The target is a polymerase nucleotidyl transferase domain-containing protein from Lachnospiraceae.

Target sequence: MCTKSELKIVLQEVENASKQLYGDKLNKIILYGSYARGDNTEESDIDIMIILDGDIDDVKKMRSLTAEMASNISIEQEVFLSIVLRDKKHFEDSLDFLPFYQNIEREGITVYG

Starting minibinder: SELLQLFEKFKKKFRKKISRSGASSSSSKPHRKKRFLRLVSKMFKLFPDDDDVEEVEEKAEELIQ

Predicted starting complex, target first:
Amino acid sequence: MCTKSELKIVLQEVENASKQLYGDKLNKIILYGSYARGDNTEESDIDIMIILDGDIDDVKKMRSLTAEMASNISIEQEVFLSIVLRDKKHFEDSLDFLPFYQNIEREGITVYG
Amino acid sequence: SELLQLFEKFKKKFRKKISRSGASSSSSKPHRKKRFLRLVSKMFKLFPDDDDVEEVEEKAEELIQ
């Protein structure tokens, strides 16, 4: 089980690595899911949404580097990071219509941004 | 493909971590295999439309045999 202290370390690592990887394109990092609600188990993923200022093409070209970042942190910290990478326009457009994004807006904890 | 290249990098890094930790006992082997496959599945979430998913799954299963 990832403790509160271990979670804090993981979130700091995600923030630090994301700032280096995305630079000025990094808009927001949001913790959501069971760790944000506090009902996580030993089998729970750490669910992270990363929002970039670019467009869908900027997101697509960052997928491999994002996956590599997430894998490195997951291996080293012995956790399971689950990353969703989105452009800001998609996130904002989806908030009105899609329950998934509405839940993140309501329950998510802002890690960066 | 991009997913295949990423998988090869991940495989090397995961193997290095196991070697440094000294986790070579037979009792921990099924746990490492489950963890490896679960981490591979997280890569697929970032590449929802990549055609190589089946090939990566086959390669991952071969490594845990």

Every structure and binding effect described here is a computer prediction, not a laboratory measurement.

Round 1. Is binding preserved when the binder takes on E2Q, R38Q and L46I?

Result: No, it is predicted to drop, and the variant finds no reliable pose. In the starting design, Glu2 touches the target's Ser64, Arg38 forms salt bridges with its Glu43 and Asp45, and Leu46 rests against its Thr66, Ala67 and Ile83. Glutamine cannot replace arginine's charge, though any of the changes could be responsible. The starting design remains the incumbent.

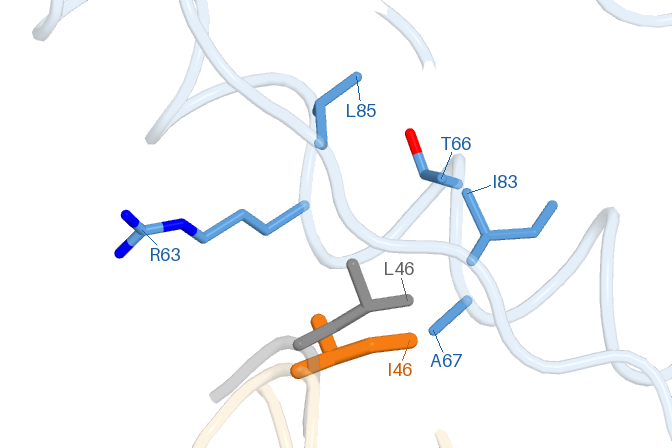
L46I near the target's Thr66, Ala67 and Ile83, with the old side chain gray, the new one orange and target residues blue. Here and below, any dashes link polar atoms that lie close in one sampled model; the discussion ignores those that don't recur across predictions.

Round 2. Might the K42L variant bind more poorly?

Result: No, it should bind better. On the binder's second helix, Lys42 pairs with the target's Asp45 and touches Ser82. Leucine gives up the salt bridge but lies against both residues and reaches Phe80. Covering that aromatic ring is probably worth more than the charge pair. K42L joins the incumbent.

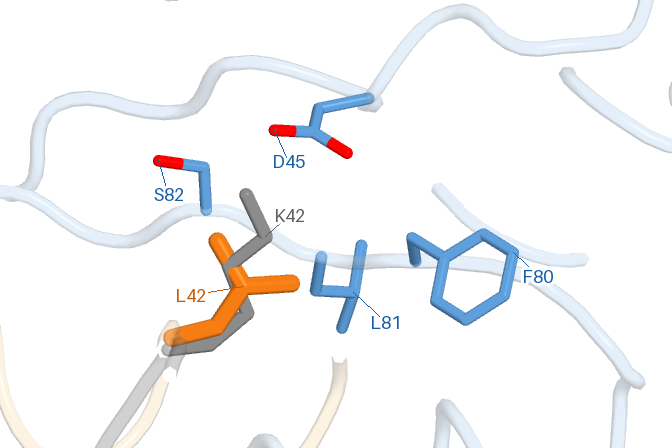
K42L with the target's Asp45, Phe80 and Ser82.

Round 3. If you tried L6E with L39S, what would you anticipate?

Result: A steep predicted decline, with no dependable pose. Leu6, on the first helix, covers the target's Ala67 and Glu68, while Leu39 leans on its Phe80. Both nonpolar contacts are traded for polar side chains, and Glu6 may also repel Glu68.

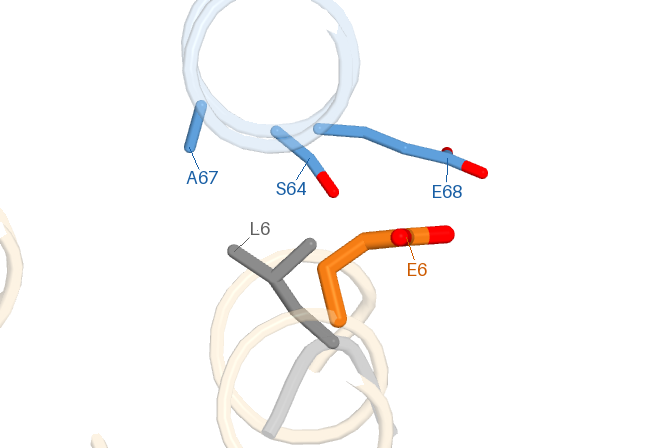
L6E, overlaid on the earlier design's pose, beside the target's Ala67 and Glu68.

Round 4. Is E2K with F47M positive, negative or null for affinity?

Result: Strongly negative, the prediction says, and the placement becomes uncertain. The incumbent's Glu2 hydrogen-bonds to the target's Ser64, and Phe47, in the loop after the second helix, sits against Arg63 and Ser64. Reversing a charge and removing a rigid ring could each unsettle this patch.

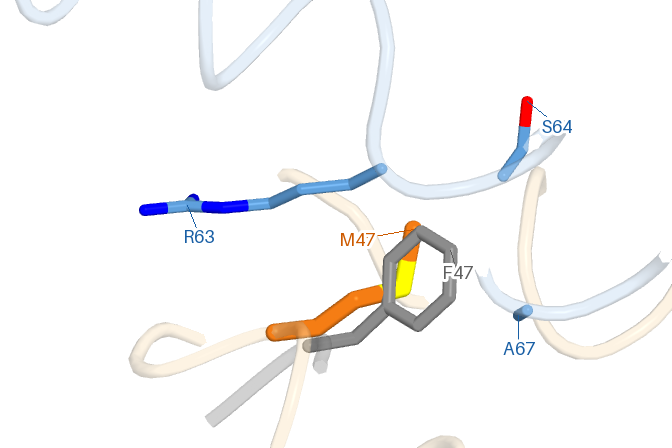
F47M near the target's Arg63, Ser64 and Ala67.

Round 5. Would F10Q with L46F be a step backward?

Result: No, it is a predicted step forward. Phe10 simply rests on the target's Ser71 and Ile75, whereas Gln10 hydrogen-bonds to Ser71 and Asn72, a sensible match for these polar side chains. Phe46 offers a broader surface to the target's Thr66, Ala67 and Ile83, though leucine's backbone hydrogen bond to Arg63 is absent.

Elsewhere, the binder's Lys9 and Lys17 gain contacts, while Glu2, Leu42 and Phe47 lose some. Both changes are carried forward, and the credit cannot be divided.

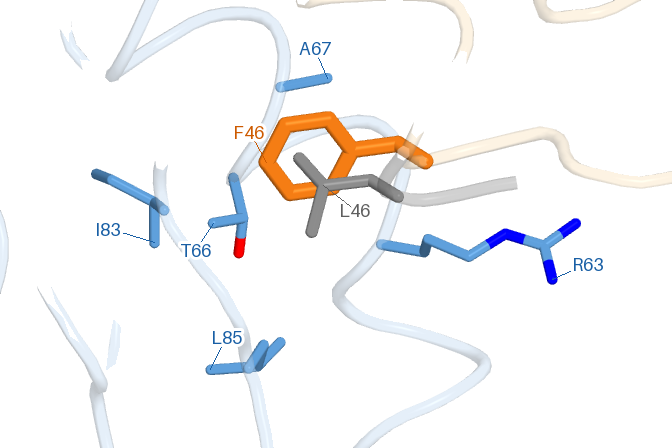
L46F among the target's Arg63, Thr66, Ala67 and Ile83.

Round 6. How would L6M change the interaction?

Result: It is predicted to weaken it greatly. Methionine touches the target's Ala67 and Glu68 just as leucine does. The binder's Leu42 and Met43 lose contacts, but Gln10 and Leu39 gain others, so the contacts do not explain so large a drop. Leucine's compact shape may matter.

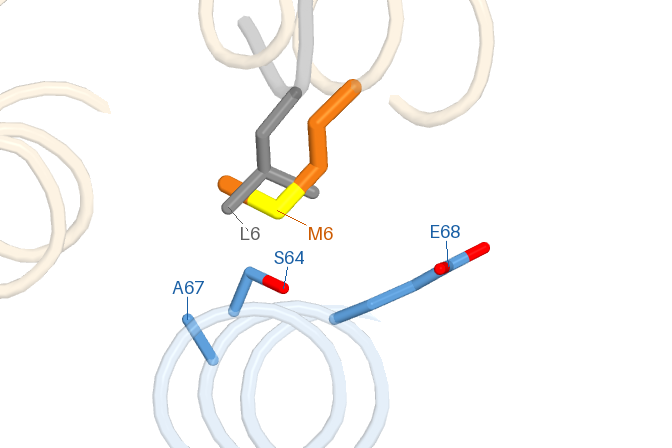
L6M beside the target's Ser64, Ala67 and Glu68.

Round 7. Is binding preserved in the K13R variant?

Result: Yes, it is essentially preserved in the model. Arginine keeps lysine's hydrogen bond to the target's Asn72, and adds contact with Ile75 and a salt bridge to Glu76. The binder's Met43 meanwhile slips off the target's Ser71. The extra contacts bring no clear gain, so the incumbent keeps Lys13.

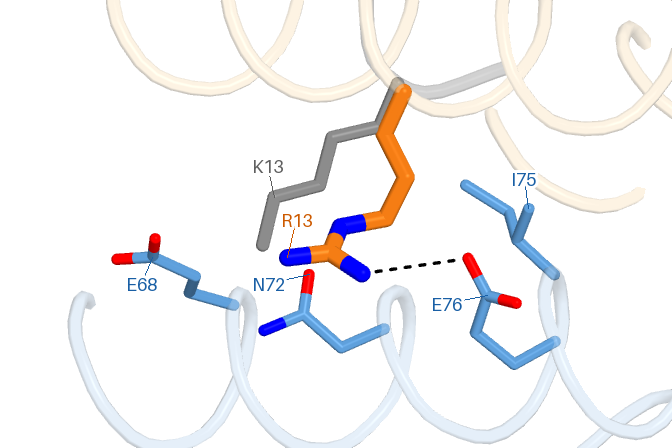
K13R with the target's Asn72, Ile75 and Glu76.

Round 8. Might S24T with M43L bind more poorly?

Result: No, better binding is expected. Loop position 24 has no lasting target contact as either serine or threonine. Met43 touches the target's Ser71, while Leu43 settles on Ala67, whose methyl group suits a nonpolar partner. That shift is a plausible cause, but it is not tested alone. Both changes enter the incumbent.

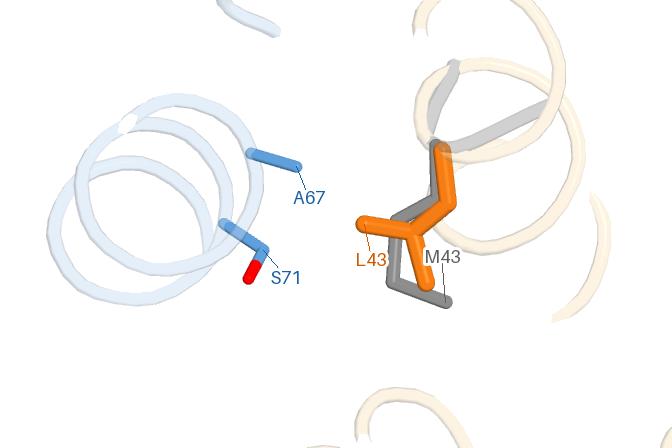
M43L near the target's Ala67 and Ser71.

Round 9. What would you anticipate from Q10L, L39M and F47I together?

Result: A sharp predicted decline, without a trustworthy pose. Leucine cannot make Gln10's hydrogen bonds to the target's Ser71 and Asn72. The other changes reshape Leu39, which meets the target's Phe80, and Phe47, which spans its Arg63, Ser64 and Ala67. No single culprit can be named.

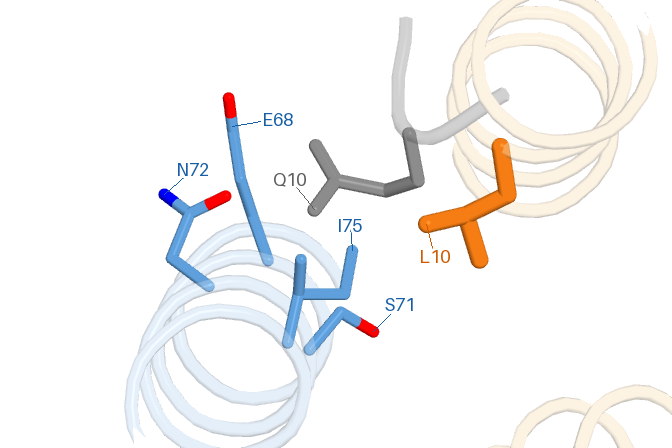
Q10L beside the target's Ser71, Asn72 and Ile75.

Round 10. How would you rate L6R with K9F for affinity: positive, negative or null?

Result: Heavily negative by prediction, with no convincing pose. Leu6's nonpolar contact with the target's Ala67 and Glu68 gives way to a long, charged side chain. Phenylalanine, for its part, cannot keep Lys9's salt bridge to Glu68.

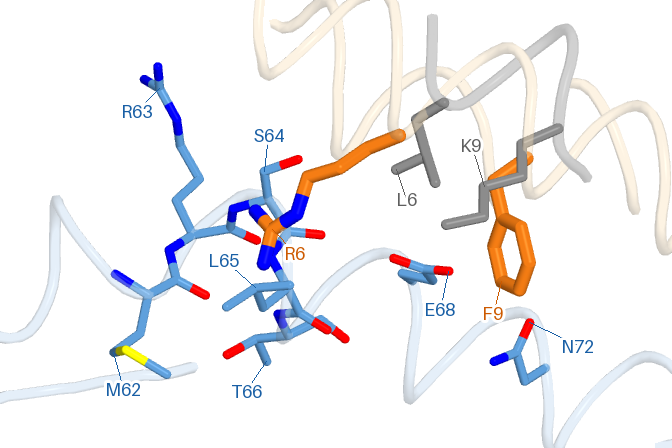
L6R and K9F, overlaid on the earlier design's pose, near the target's Ser64, Glu68 and Asn72.

Round 11. Would E2T with F46T be a step backward?

Result: Yes, predicted binding worsens greatly. In this incumbent, Glu2 forms a salt bridge with the target's Arg63, whereas Thr2 only grazes Ser64. Thr46 still touches the target's Arg63 and Ala67 but loses Thr66, Ile83 and the backbone hydrogen bond that Phe46 now makes to Arg63. The binder's Phe47 also leaves Ala67. Threonine looks too small for position 46, although the lost charge pair may contribute.

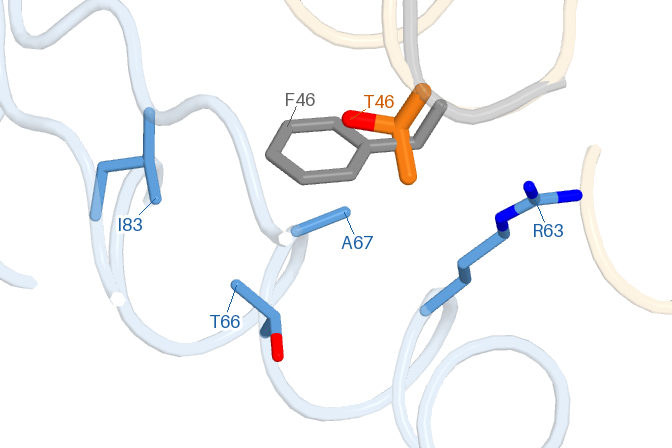
F46T with the target's Arg63, Thr66, Ala67 and Ile83.

Round 12. How would L43S with F46W change the interaction?

Result: It should weaken it severely, and no credible pose emerges. Serine removes the bulk that Leu43 sets against the target's Ala67. Tryptophan may be too large for Phe46's place among the target's Arg63, Thr66, Ala67 and Ile83. Either could account for the loss.

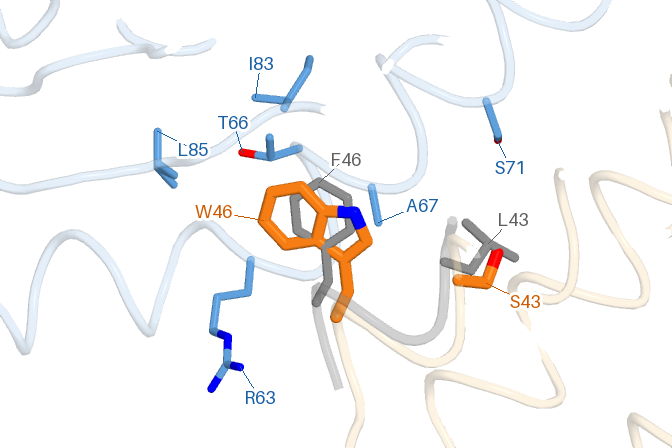
F46W and L43S near the target's Thr66, Ala67, Ser71 and Ile83.

Round 13. Is binding preserved with E2Q and L43V?

Result: No, it is much reduced in the prediction. Neutral Gln2 loses the salt bridge to the target's Arg63 and merely brushes Ser64. Val43, shorter than leucine, leaves the target's Ala67 and scarcely reaches Ser71. The binder's Phe47 comes off Ala67 too, suggesting that this end of the interface loosens.

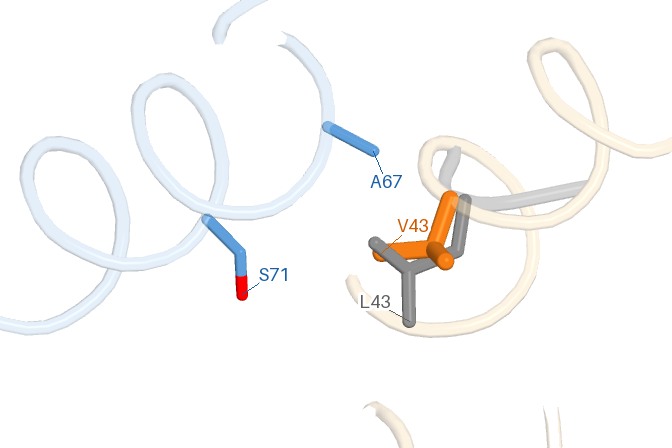
L43V beside the target's Ala67 and Ser71.

Round 14. Might the K13M variant bind more poorly?

Result: Yes, far poorer binding is expected, and the pose is uncertain. Methionine is about as long as lysine but lacks its charge and cannot donate the hydrogen bond to the target's Asn72. Since arginine is tolerated here, a positive, hydrogen-bonding tip seems to be what counts.

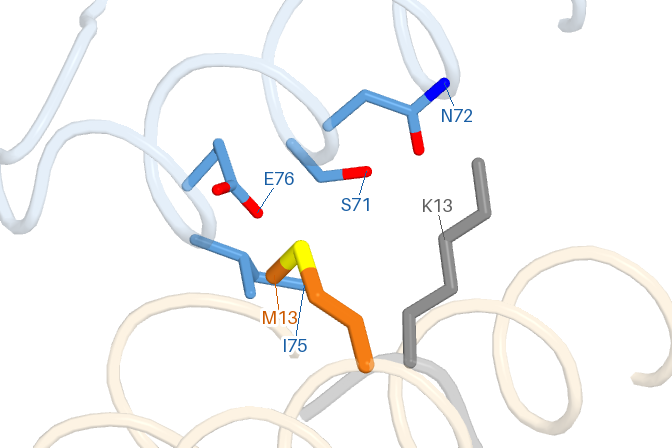
K13M, overlaid on the earlier design's pose, near the target's Asn72, Ile75 and Glu76.

Round 15. If you tried F14V with R38H, what would you expect?

Result: A large predicted decline, with no secure placement. Valine offers less surface than Phe14 does to the target's Ile75. Arg38 pairs with the target's Glu43 and Asp45, hydrogen-bonds to the Glu43 backbone and lies on Phe80. Shorter, mostly neutral histidine is unlikely to do all that, though its effect is not isolated.

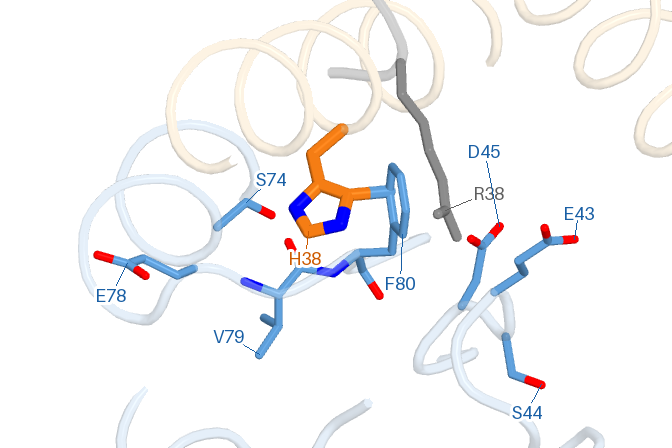
R38H with the target's Glu43, Asp45 and Phe80.

Round 16. Is the combination of K13R, E54A and L63F positive, negative or null for affinity?

Result: Positive, according to the prediction. Arg13 again holds the target's Asn72 and adds Ile75 and Glu76. The binder's positions 54 and 63, on its third helix, make no consistent target contact before or after. K13R alone made little difference in an earlier incumbent, so the contacts do not fully explain this gain, and an effect on the binder's own fold is possible. All three changes are kept.

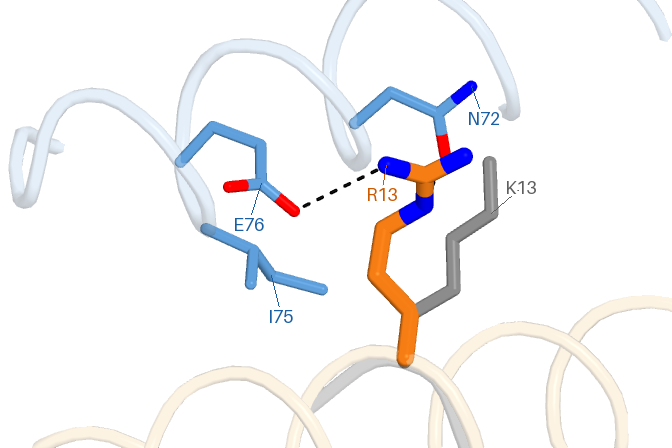
K13R beside the target's Asn72, Ile75 and Glu76.

Round 17. Would K17H with I64V be a step backward?

Result: No, the prediction is more like standing still. Lys17 forms a salt bridge with the target's Glu78 and a hydrogen bond to the Glu76 backbone. His17 instead hydrogen-bonds to Glu78 and the Ile75 backbone, still nestling against Ile75 and Glu76. The binder's position 64 makes no steady contact either way. The incumbent stays.

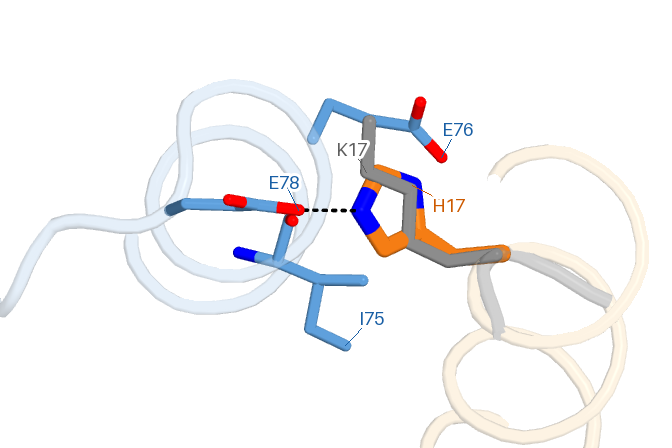
K17H near the target's Ile75, Glu76 and Glu78.

Round 18. How would K17H alone change the interaction?

Result: It is predicted to change little. Histidine again hydrogen-bonds to the target's Glu78 and Ile75 backbone, apparently making up for lysine's salt bridge. The incumbent keeps Lys17.

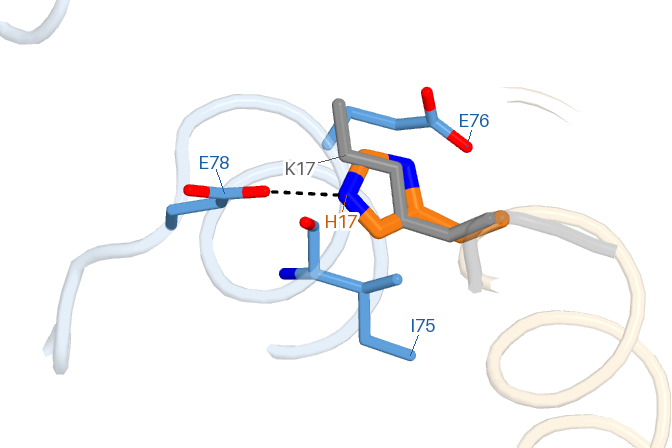
K17H with the target's Ile75, Glu76 and Glu78.

The best design comes from round 16 and carries F10Q, K13R, S24T, K42L, M43L, L46F, E54A and L63F. It is predicted to bind far better than the start, with a confidently modelled interface.

Final sequence: SELLQLFEKQKKRFRKKISRSGATSSSSKPHRKKRFLRLVSLLFKFFPDDDDVAEVEEKAEEFIQ

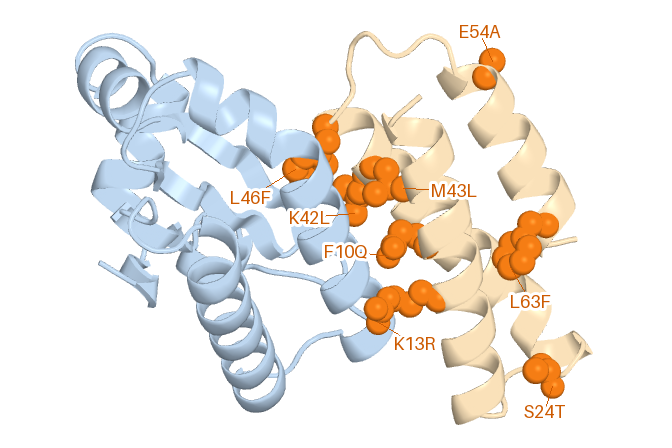
The final complex, with the target pale blue, the binder pale orange and side chains that differ from the start as orange spheres.

Along the binder's first helix, the predictions favor leucine at 6 against the target's Ala67 and Glu68, where even methionine fares badly. Position 13 needs lysine or arginine facing the target's Asn72, while 17 accepts lysine or histidine. The best design also uses Lys9 and Arg20 to pair with the target's Glu68 and Glu76, Gln10 to hydrogen-bond with Ser71 and Asn72, and Phe14 to cover Ile75.

On the second helix, the predictions favor surrounding the target's Phe80 with Arg35, Arg38, Leu39 and Leu42, with Arg38 also engaging the acidic Glu43 and Asp45. Leucine over lysine at 42 is the one gain traced to a single change. The binder's Phe46 and Phe47 cover the target patch around Ala67, with Phe46 reaching Ile83.

The predictions argue against replacing Leu6 or removing the positive charge at 13. More tentatively, since these changes come in groups, they disfavor altering Glu2, Arg38, Leu39 or Phe47, shrinking position 43, or putting isoleucine, threonine or tryptophan at 46.